The target was a YcaO domain-containing protein from Fusobacterium, possibly a single domain of it.

Target sequence: MEEQSILNYCIKNFLKNYNTQPRFKASVDSKYIEVELFFSQGDLNPISVGFCSNYNSLNEGYCTAAINAFKNLDSSLLP

Starting nanobody (VHH), numbered sequentially along the chain: QVQLQESGGGLVQPGGSLRLSCAASGTIRGLDHAGWYRQAPGKERELVASIVNDGEKYYAESVEGRFTISRDNVKNTLYLQMNSLKPEDTAMYYCRDYRTFSWGQGTQVTVSS

A model of the two together, with the target as the first chain:
């Protein structure tokens, strides 16, 4: 729940700064979740990547990995 | 812009070891966020290991405990130490820079008796 609020904040800031909605591609392994961040749907290359391990739920893991992708792109996007 | 050169692949028996290297040129930042991927014939390219942020490491379940990712920031080189190799590890191995998302050309690893 707290992770979702942080993610929503990052998405809003991304929209302000880049004038587009972020796009995500997630990959799940039993040890981690990987989230790639893109400027546009259909782009071949992401602009950032984030990871999460040791999550309590799949949703928490996805949110945390996505937050980390925003952080790795530009930490000012976080609250 | 950045060029990545993988090396260290080869033919090895099951239980053997190999150390892969990925040297980066064309950037002064080096490989501070990067990962190793592999692709077996007819399969999708999959993440093997990554090192990000202040040295946080992530491993696929299939290689955890057997493979170790590391980097040398002075040499701009990413390493993958592969121990206890199995036939299922046979694949083309690629490094990927997470700043440019460039790929190397790959180095073949073949584990066969």
């Amino acid at each position: 729940m707290e992770e979702q609020s942080i993610l929503n904040y990052c998405i809003k800031n991304f929209l302000k700064n880049y004038n587009t909605q972020p796009r995500f591609k997630a990959s799940v392994d039993s040890k981690y979740i990987e989230v790639e961040l893109f400027f546009s749907q259909g782009d071949l290359n992401p602009i950032s990547v984030g990871f999460c391990s040791n999550y309590n739920s799949l949703n928490e893991g996805y949110c945390t990995a996505a937050i980390n992708a925003f952080k790795n792109l530009d930490s000012s996007l976080l609250p | 812009q950045v060029q990545l050169q993988e090396s260290g692949g080869g033919l090895v028996q099951p239980g053997g070891s190999l150390r892969l290297s990925c040297a980066a040129s064309g950037t002064i930042r080096g490989l501070d966020h990067a990962g190793w991927y592999r692709q077996a014939p007819g399969k999708e390219r999959e993440l093997v290991a990554s090192i990000v942020n202040d040295g946080e490491k992530y491993y696929a379940e299939s290689v955890e405990g057997r493979f170790t990712i590391s980097r040398d920031n002075v040499k701009n080189t990413l390493y993958l130490q592969m121990n206890s190799l199995k036939p299922e590890d046979t694949a083309m191995y690629y490094c990927r820079d997470y700043r440019t998302f460039s790929w190397g050309q790959g180095t073949q690893v073949t584990v066969s008796s």

All structures and binding effects here were computed, and would need confirming by experiment.

The first design put asparagine in place of Arg96, in the binder's CDR3, and is best thought of as a large downgrade to predicted binding. Arg96 had formed a salt bridge with the target's Glu36, whereas the mutant could not be placed reliably on the target. Asparagine is shorter and uncharged, so the loss of that charge pair was the likely cause. The starting nanobody remained the parent sequence.

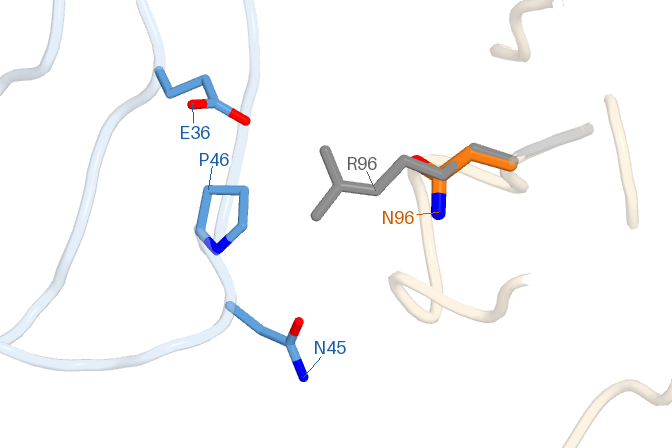
Asparagine (orange) in place of Arg96 (gray), overlaid on the parent pose, with target residues Glu36, Asn45 and Pro46 in blue. Here and below, any dashes link polar atoms that lie close in one sampled model; the text counts only contacts that most of the models share.

The variant with lysine in place of Phe101, also in CDR3, was predicted to bind far worse. The phenyl ring had rested against the target's Pro46, Ile47, Ser48 and Val49, and with lysine no dependable binding mode emerged. A flexible, charged chain was probably a poor cover for this mostly nonpolar stretch, and Phe101 was kept.

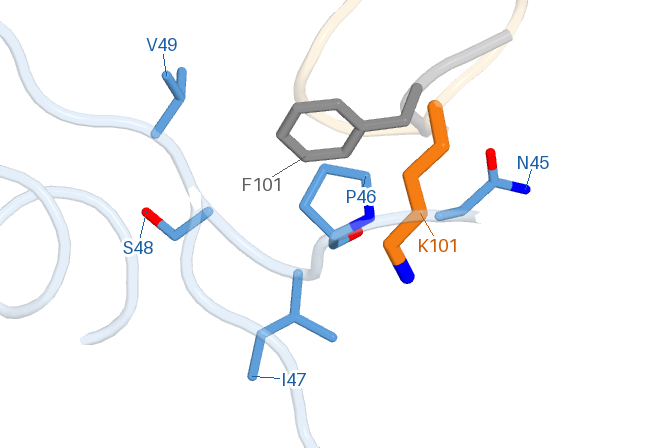
Lysine in place of Phe101, overlaid on the parent pose, with target residues Asn45 through Val49.

When tyrosine was introduced in place of His33, in CDR1, predicted binding held steady. Histidine had lain against the target's Asn72. Tyrosine kept that contact, reached the target's Val49, and hydrogen-bonded to both Asn72 and the Val49 backbone. The binder's Tyr37 also gained a hydrogen bond to the target's Glu34. These additions brought no clear benefit, perhaps because polar groups must give up water to form such bonds, and the parent sequence was unchanged.

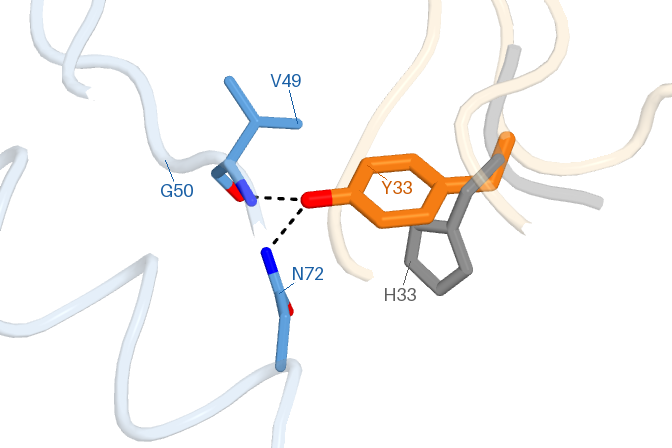
Tyrosine in place of His33, with target residues Val49, Gly50 and Asn72.

Alanine in place of Arg96 amounted to a severe downgrade in modelled binding. A methyl group could not replace the salt bridge to the target's Glu36, and the complex had no trustworthy pose. Both a polar and a nonpolar replacement had now fared badly, suggesting that arginine's charge, its reach or both were needed. Arg96 stayed.

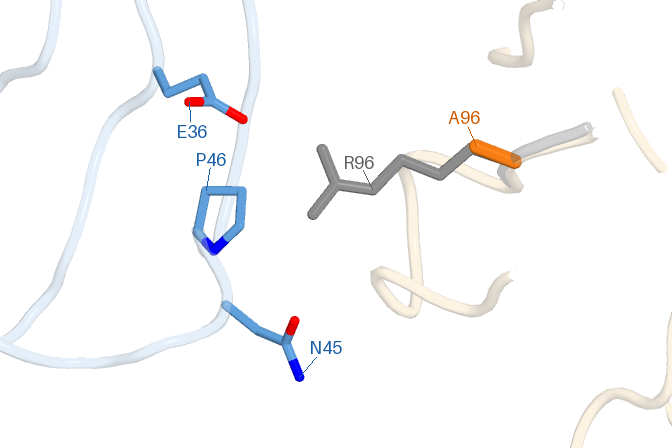
Alanine in place of Arg96, overlaid on the parent pose, with target residues Glu36, Asn45 and Pro46.

The design with tryptophan in place of Ser50, in CDR2, was expected to bind much more weakly. The small serine had sat against the target's Phe51, while the tryptophan variant found no convincing fit. The indole probably needed more room than this spot offered, and the mutation was dropped.

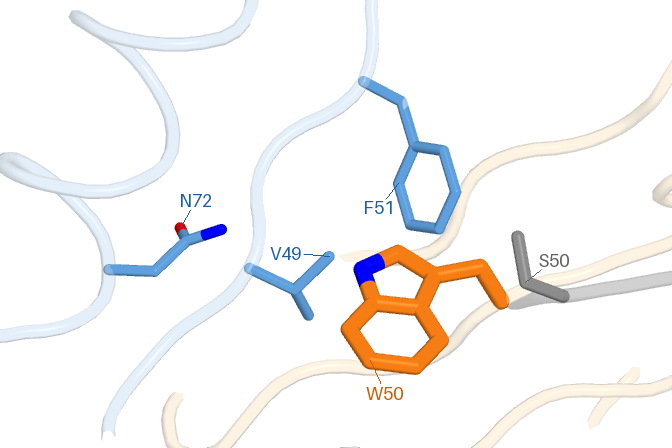
Tryptophan in place of Ser50, with target residues Val49, Phe51 and Asn72.

With phenylalanine in place of His33, the prediction was tighter binding. The ring kept the contact with the target's Asn72 and added one with Val49, and the binder's Tyr37 again hydrogen-bonded to the target's Glu34. Tyrosine had made these gains too, so the comparison suggested that the site suited a nonpolar ring, with a hydroxyl costing more than its hydrogen bonds returned. This design became the parent sequence.

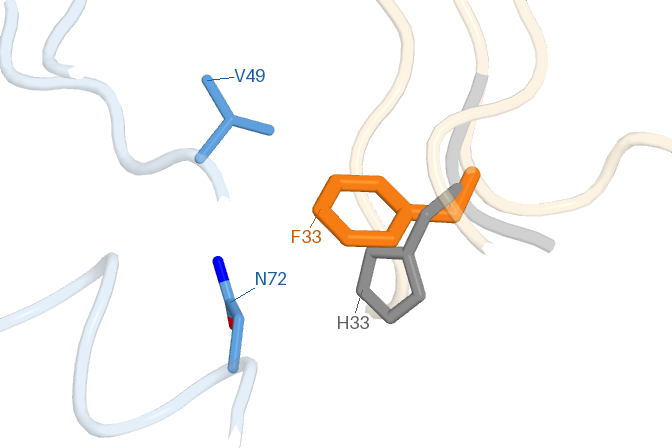
Phenylalanine in place of His33, with target residues Val49 and Asn72.

Aspartate in place of Asn53, in CDR2, counted as neutral for predicted binding. Asparagine had only grazed the target's Asn72, and aspartate made no lasting contact. Nearby, the binder's Phe33 gained a contact with the target's Phe51 as its Val52 lost one. The position seemed too peripheral for the new charge to matter, and Asn53 was retained.

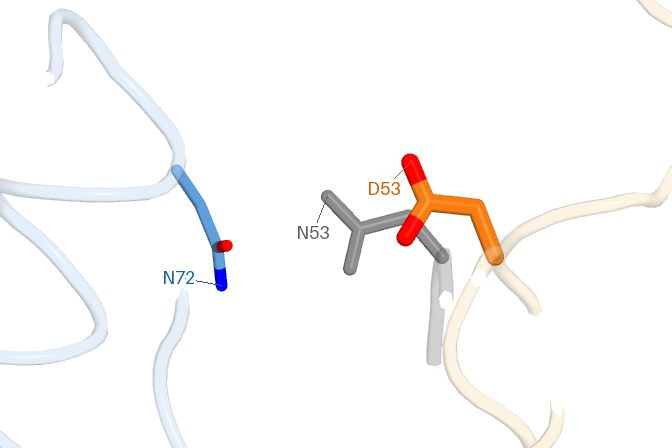
Aspartate in place of Asn53, with target residue Asn72.

The variant carrying phenylalanine in place of Tyr58, in CDR2, bound about equally in the model. Either ring lay against the target's Phe51, Cys52 and Ser53, so the tyrosine hydroxyl appeared to contribute little. The mutation was not carried forward.

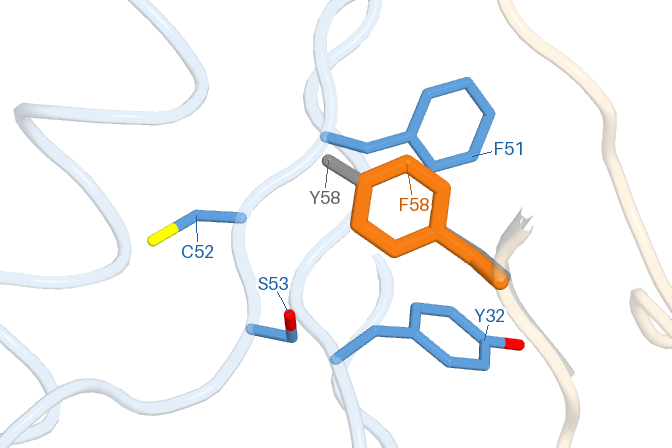
Phenylalanine in place of Tyr58, with target residues Tyr32, Phe51, Cys52 and Ser53.

Introducing leucine in place of Phe33 gave looser predicted binding. Leucine still met the target's Asn72 but no longer reached Val49, and the binder's Glu64 lost its packing against the target's Lys31. Nonpolar character alone was apparently not enough, and the length and flat face of the ring probably mattered too. Phe33 stayed.

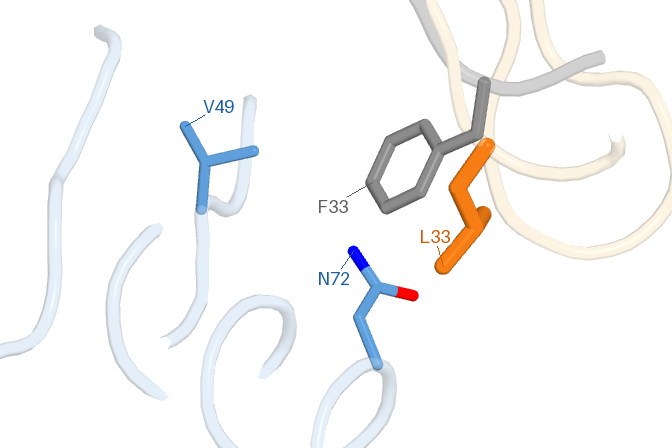
Leucine in place of Phe33, with target residues Val49 and Asn72.

Histidine in place of Tyr98, in CDR3, was an upgrade to computed binding. It touched the same target residues as tyrosine, Val49 and Phe51, and the gains came from other binder residues. Phe33 reached the target's Phe51, Tyr37 settled against the target's Glu34, and Arg96 extended its salt bridging to Glu34. The smaller ring may have let these neighbours draw closer. His98 joined Phe33 in the parent sequence.

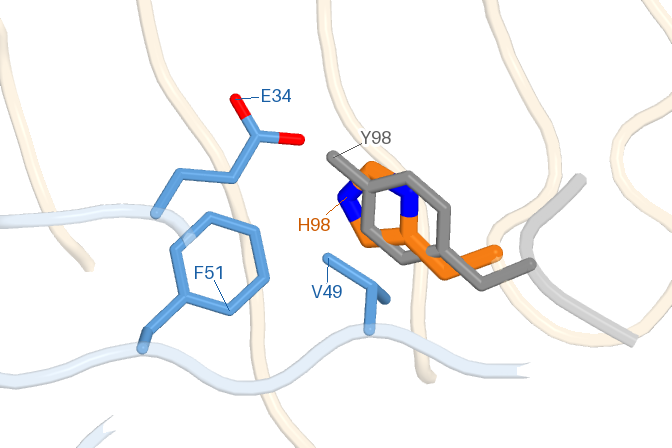
Histidine in place of Tyr98, with target residues Glu34, Val49 and Phe51.

The design with leucine in place of Glu56, in CDR2, was predicted to bind far worse. Glutamate had only brushed the target's Ser53, yet the leucine variant had no well-defined pose. So light a contact did not explain so large a loss, though the carboxylate may have suited a polar edge of the interface. Glu56 was kept.

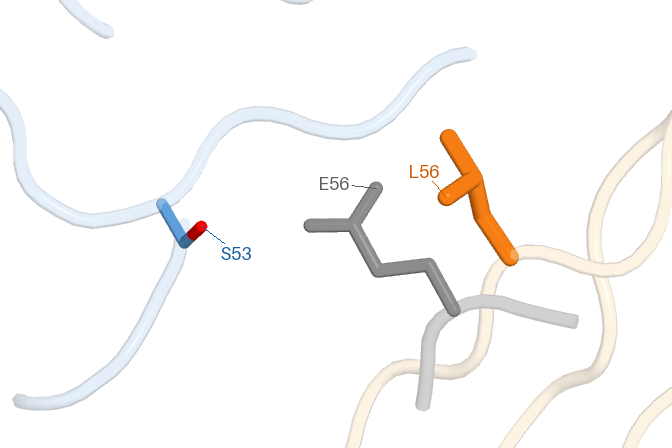
Leucine in place of Glu56, with target residue Ser53.

When arginine went in place of Tyr59, in CDR2, modelled binding loosened sharply. Tyrosine had made only glancing contact with the target's Asp29, Lys31 and Tyr32, and the mutant could not be positioned with any certainty. The contacts left the cause unclear. A positive charge near the target's Lys31, or the loss of a ring supporting the binder's own structure, might have been responsible. The parent sequence did not change.

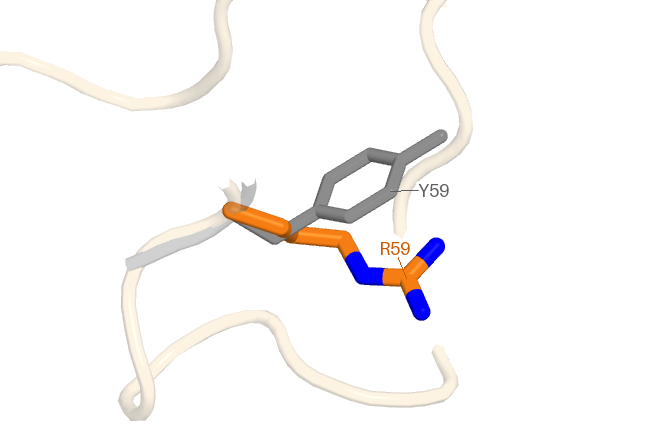
Arginine in place of Tyr59, overlaid on the parent pose, with no target residue close enough to be drawn.

Arginine in place of Glu56 came out as a major downgrade to predicted binding. Where glutamate had skimmed the target's Ser53, the charge-reversed variant yielded no reliable complex. Since leucine had done similarly, the likelier explanation was the loss of glutamate itself, for reasons its faint contact did not reveal. This mutation was also discarded.

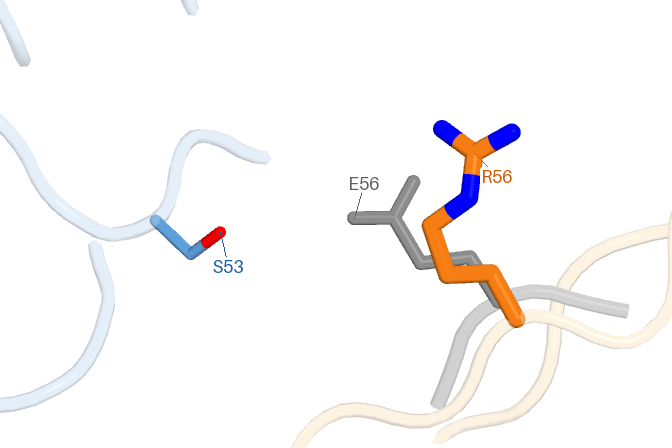
Arginine in place of Glu56, overlaid on the parent pose, with target residue Ser53.

The variant with tryptophan in place of Tyr59 was expected to bind better. Like tyrosine, it only skirted the target's Asp29, Lys31 and Tyr32, although the neighbouring binder residue Tyr58 picked up a contact with the target's Cys52, one also seen in the starting design. Taken with the arginine result, this suggested that an aromatic residue here helped indirectly, perhaps by bracing CDR2. Trp59 entered the parent sequence.

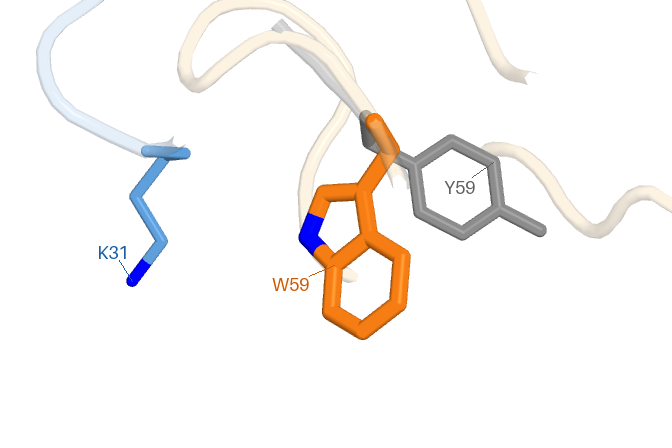
Tryptophan in place of Tyr59, with target residue Lys31.

With tyrosine in place of Ser50, the model showed much looser binding. Serine had been tucked against the target's Phe51, and tyrosine, like tryptophan before it, left no credible pose. That both large rings behaved this way pointed to crowding, and Ser50 remained.

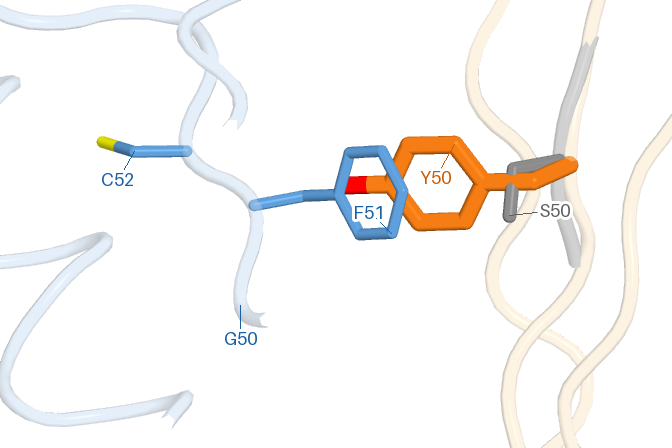
Tyrosine in place of Ser50, with target residues Gly50, Phe51 and Cys52.

Leucine in place of Tyr58 was an upgrade in predicted binding. It kept the contacts with the target's Phe51 and Ser53 and traded Cys52 for Tyr32. The binder's Leu47 gained a backbone hydrogen bond to the target's Tyr32, and Glu56 gained a hydrogen bond to Ser53, while Ser50 lost touch with Phe51. Phenylalanine had made little difference here, so the benefit probably came from leucine's compact, branched shape allowing a closer fit. The mutation was kept.

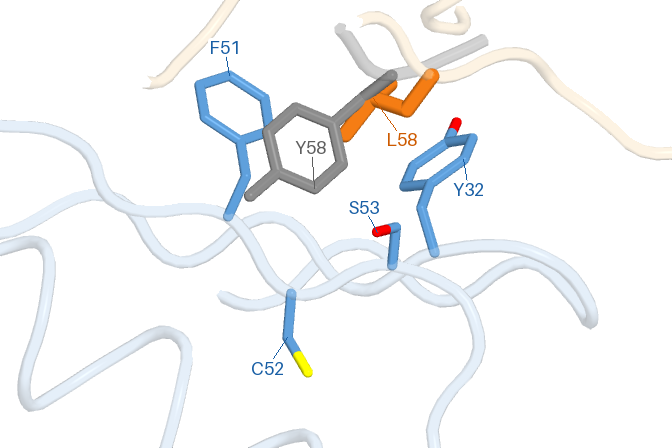
Leucine in place of Tyr58, with target residues Tyr32, Phe51, Cys52 and Ser53.

That design was the best overall, combining Phe33, Leu58, Trp59 and His98. It was predicted to bind far better than the starting nanobody, with a confidently modelled interface.

Final sequence: QVQLQESGGGLVQPGGSLRLSCAASGTIRGLDFAGWYRQAPGKERELVASIVNDGEKLWAESVEGRFTISRDNVKNTLYLQMNSLKPEDTAMYYCRDHRTFSWGQGTQVTVSS

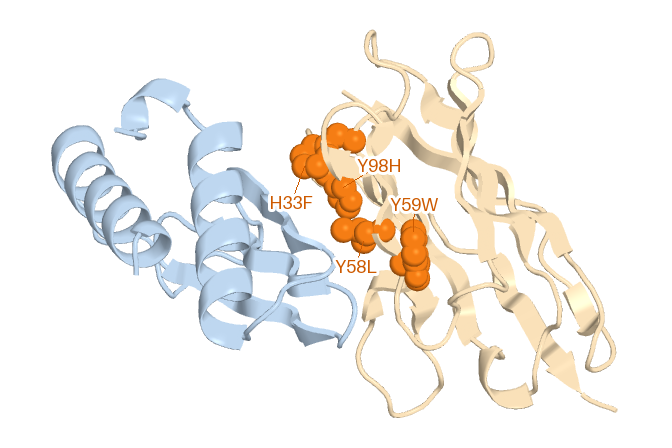
The final complex, with the target in pale blue, the binder in pale orange and the side chains that differ from the start as orange spheres.

Overall, the predictions favored close, well-sized packing on the target's strands around Val49 and Phe51, supplied by binder residues Phe33, Leu47, Val52, Leu58 and His98, with Phe101 covering the target's Pro46 through Val49. They preferred a plain phenyl ring at binder position 33, and smaller side chains than tyrosine at 58 and 98, namely leucine and histidine. Position 59 did best with tryptophan despite little direct contact.

Among the polar contacts, the predictions favored keeping the binder's Arg96, which paired with the target's Glu34 and Glu36, and Glu56, which ended up hydrogen-bonded to Ser53. The binder's framework also took part, though it was never mutated: Tyr37 bonded to the target's Glu34, Glu61 to Ser30 and, through a backbone hydrogen bond, Asp29, and Glu64 paired with Lys31. The changes to avoid, by these predictions, were bulky rings at binder position 50, short neutral residues at 96, lysine at 101, arginine at 59, leucine or arginine at 56, and leucine at 33.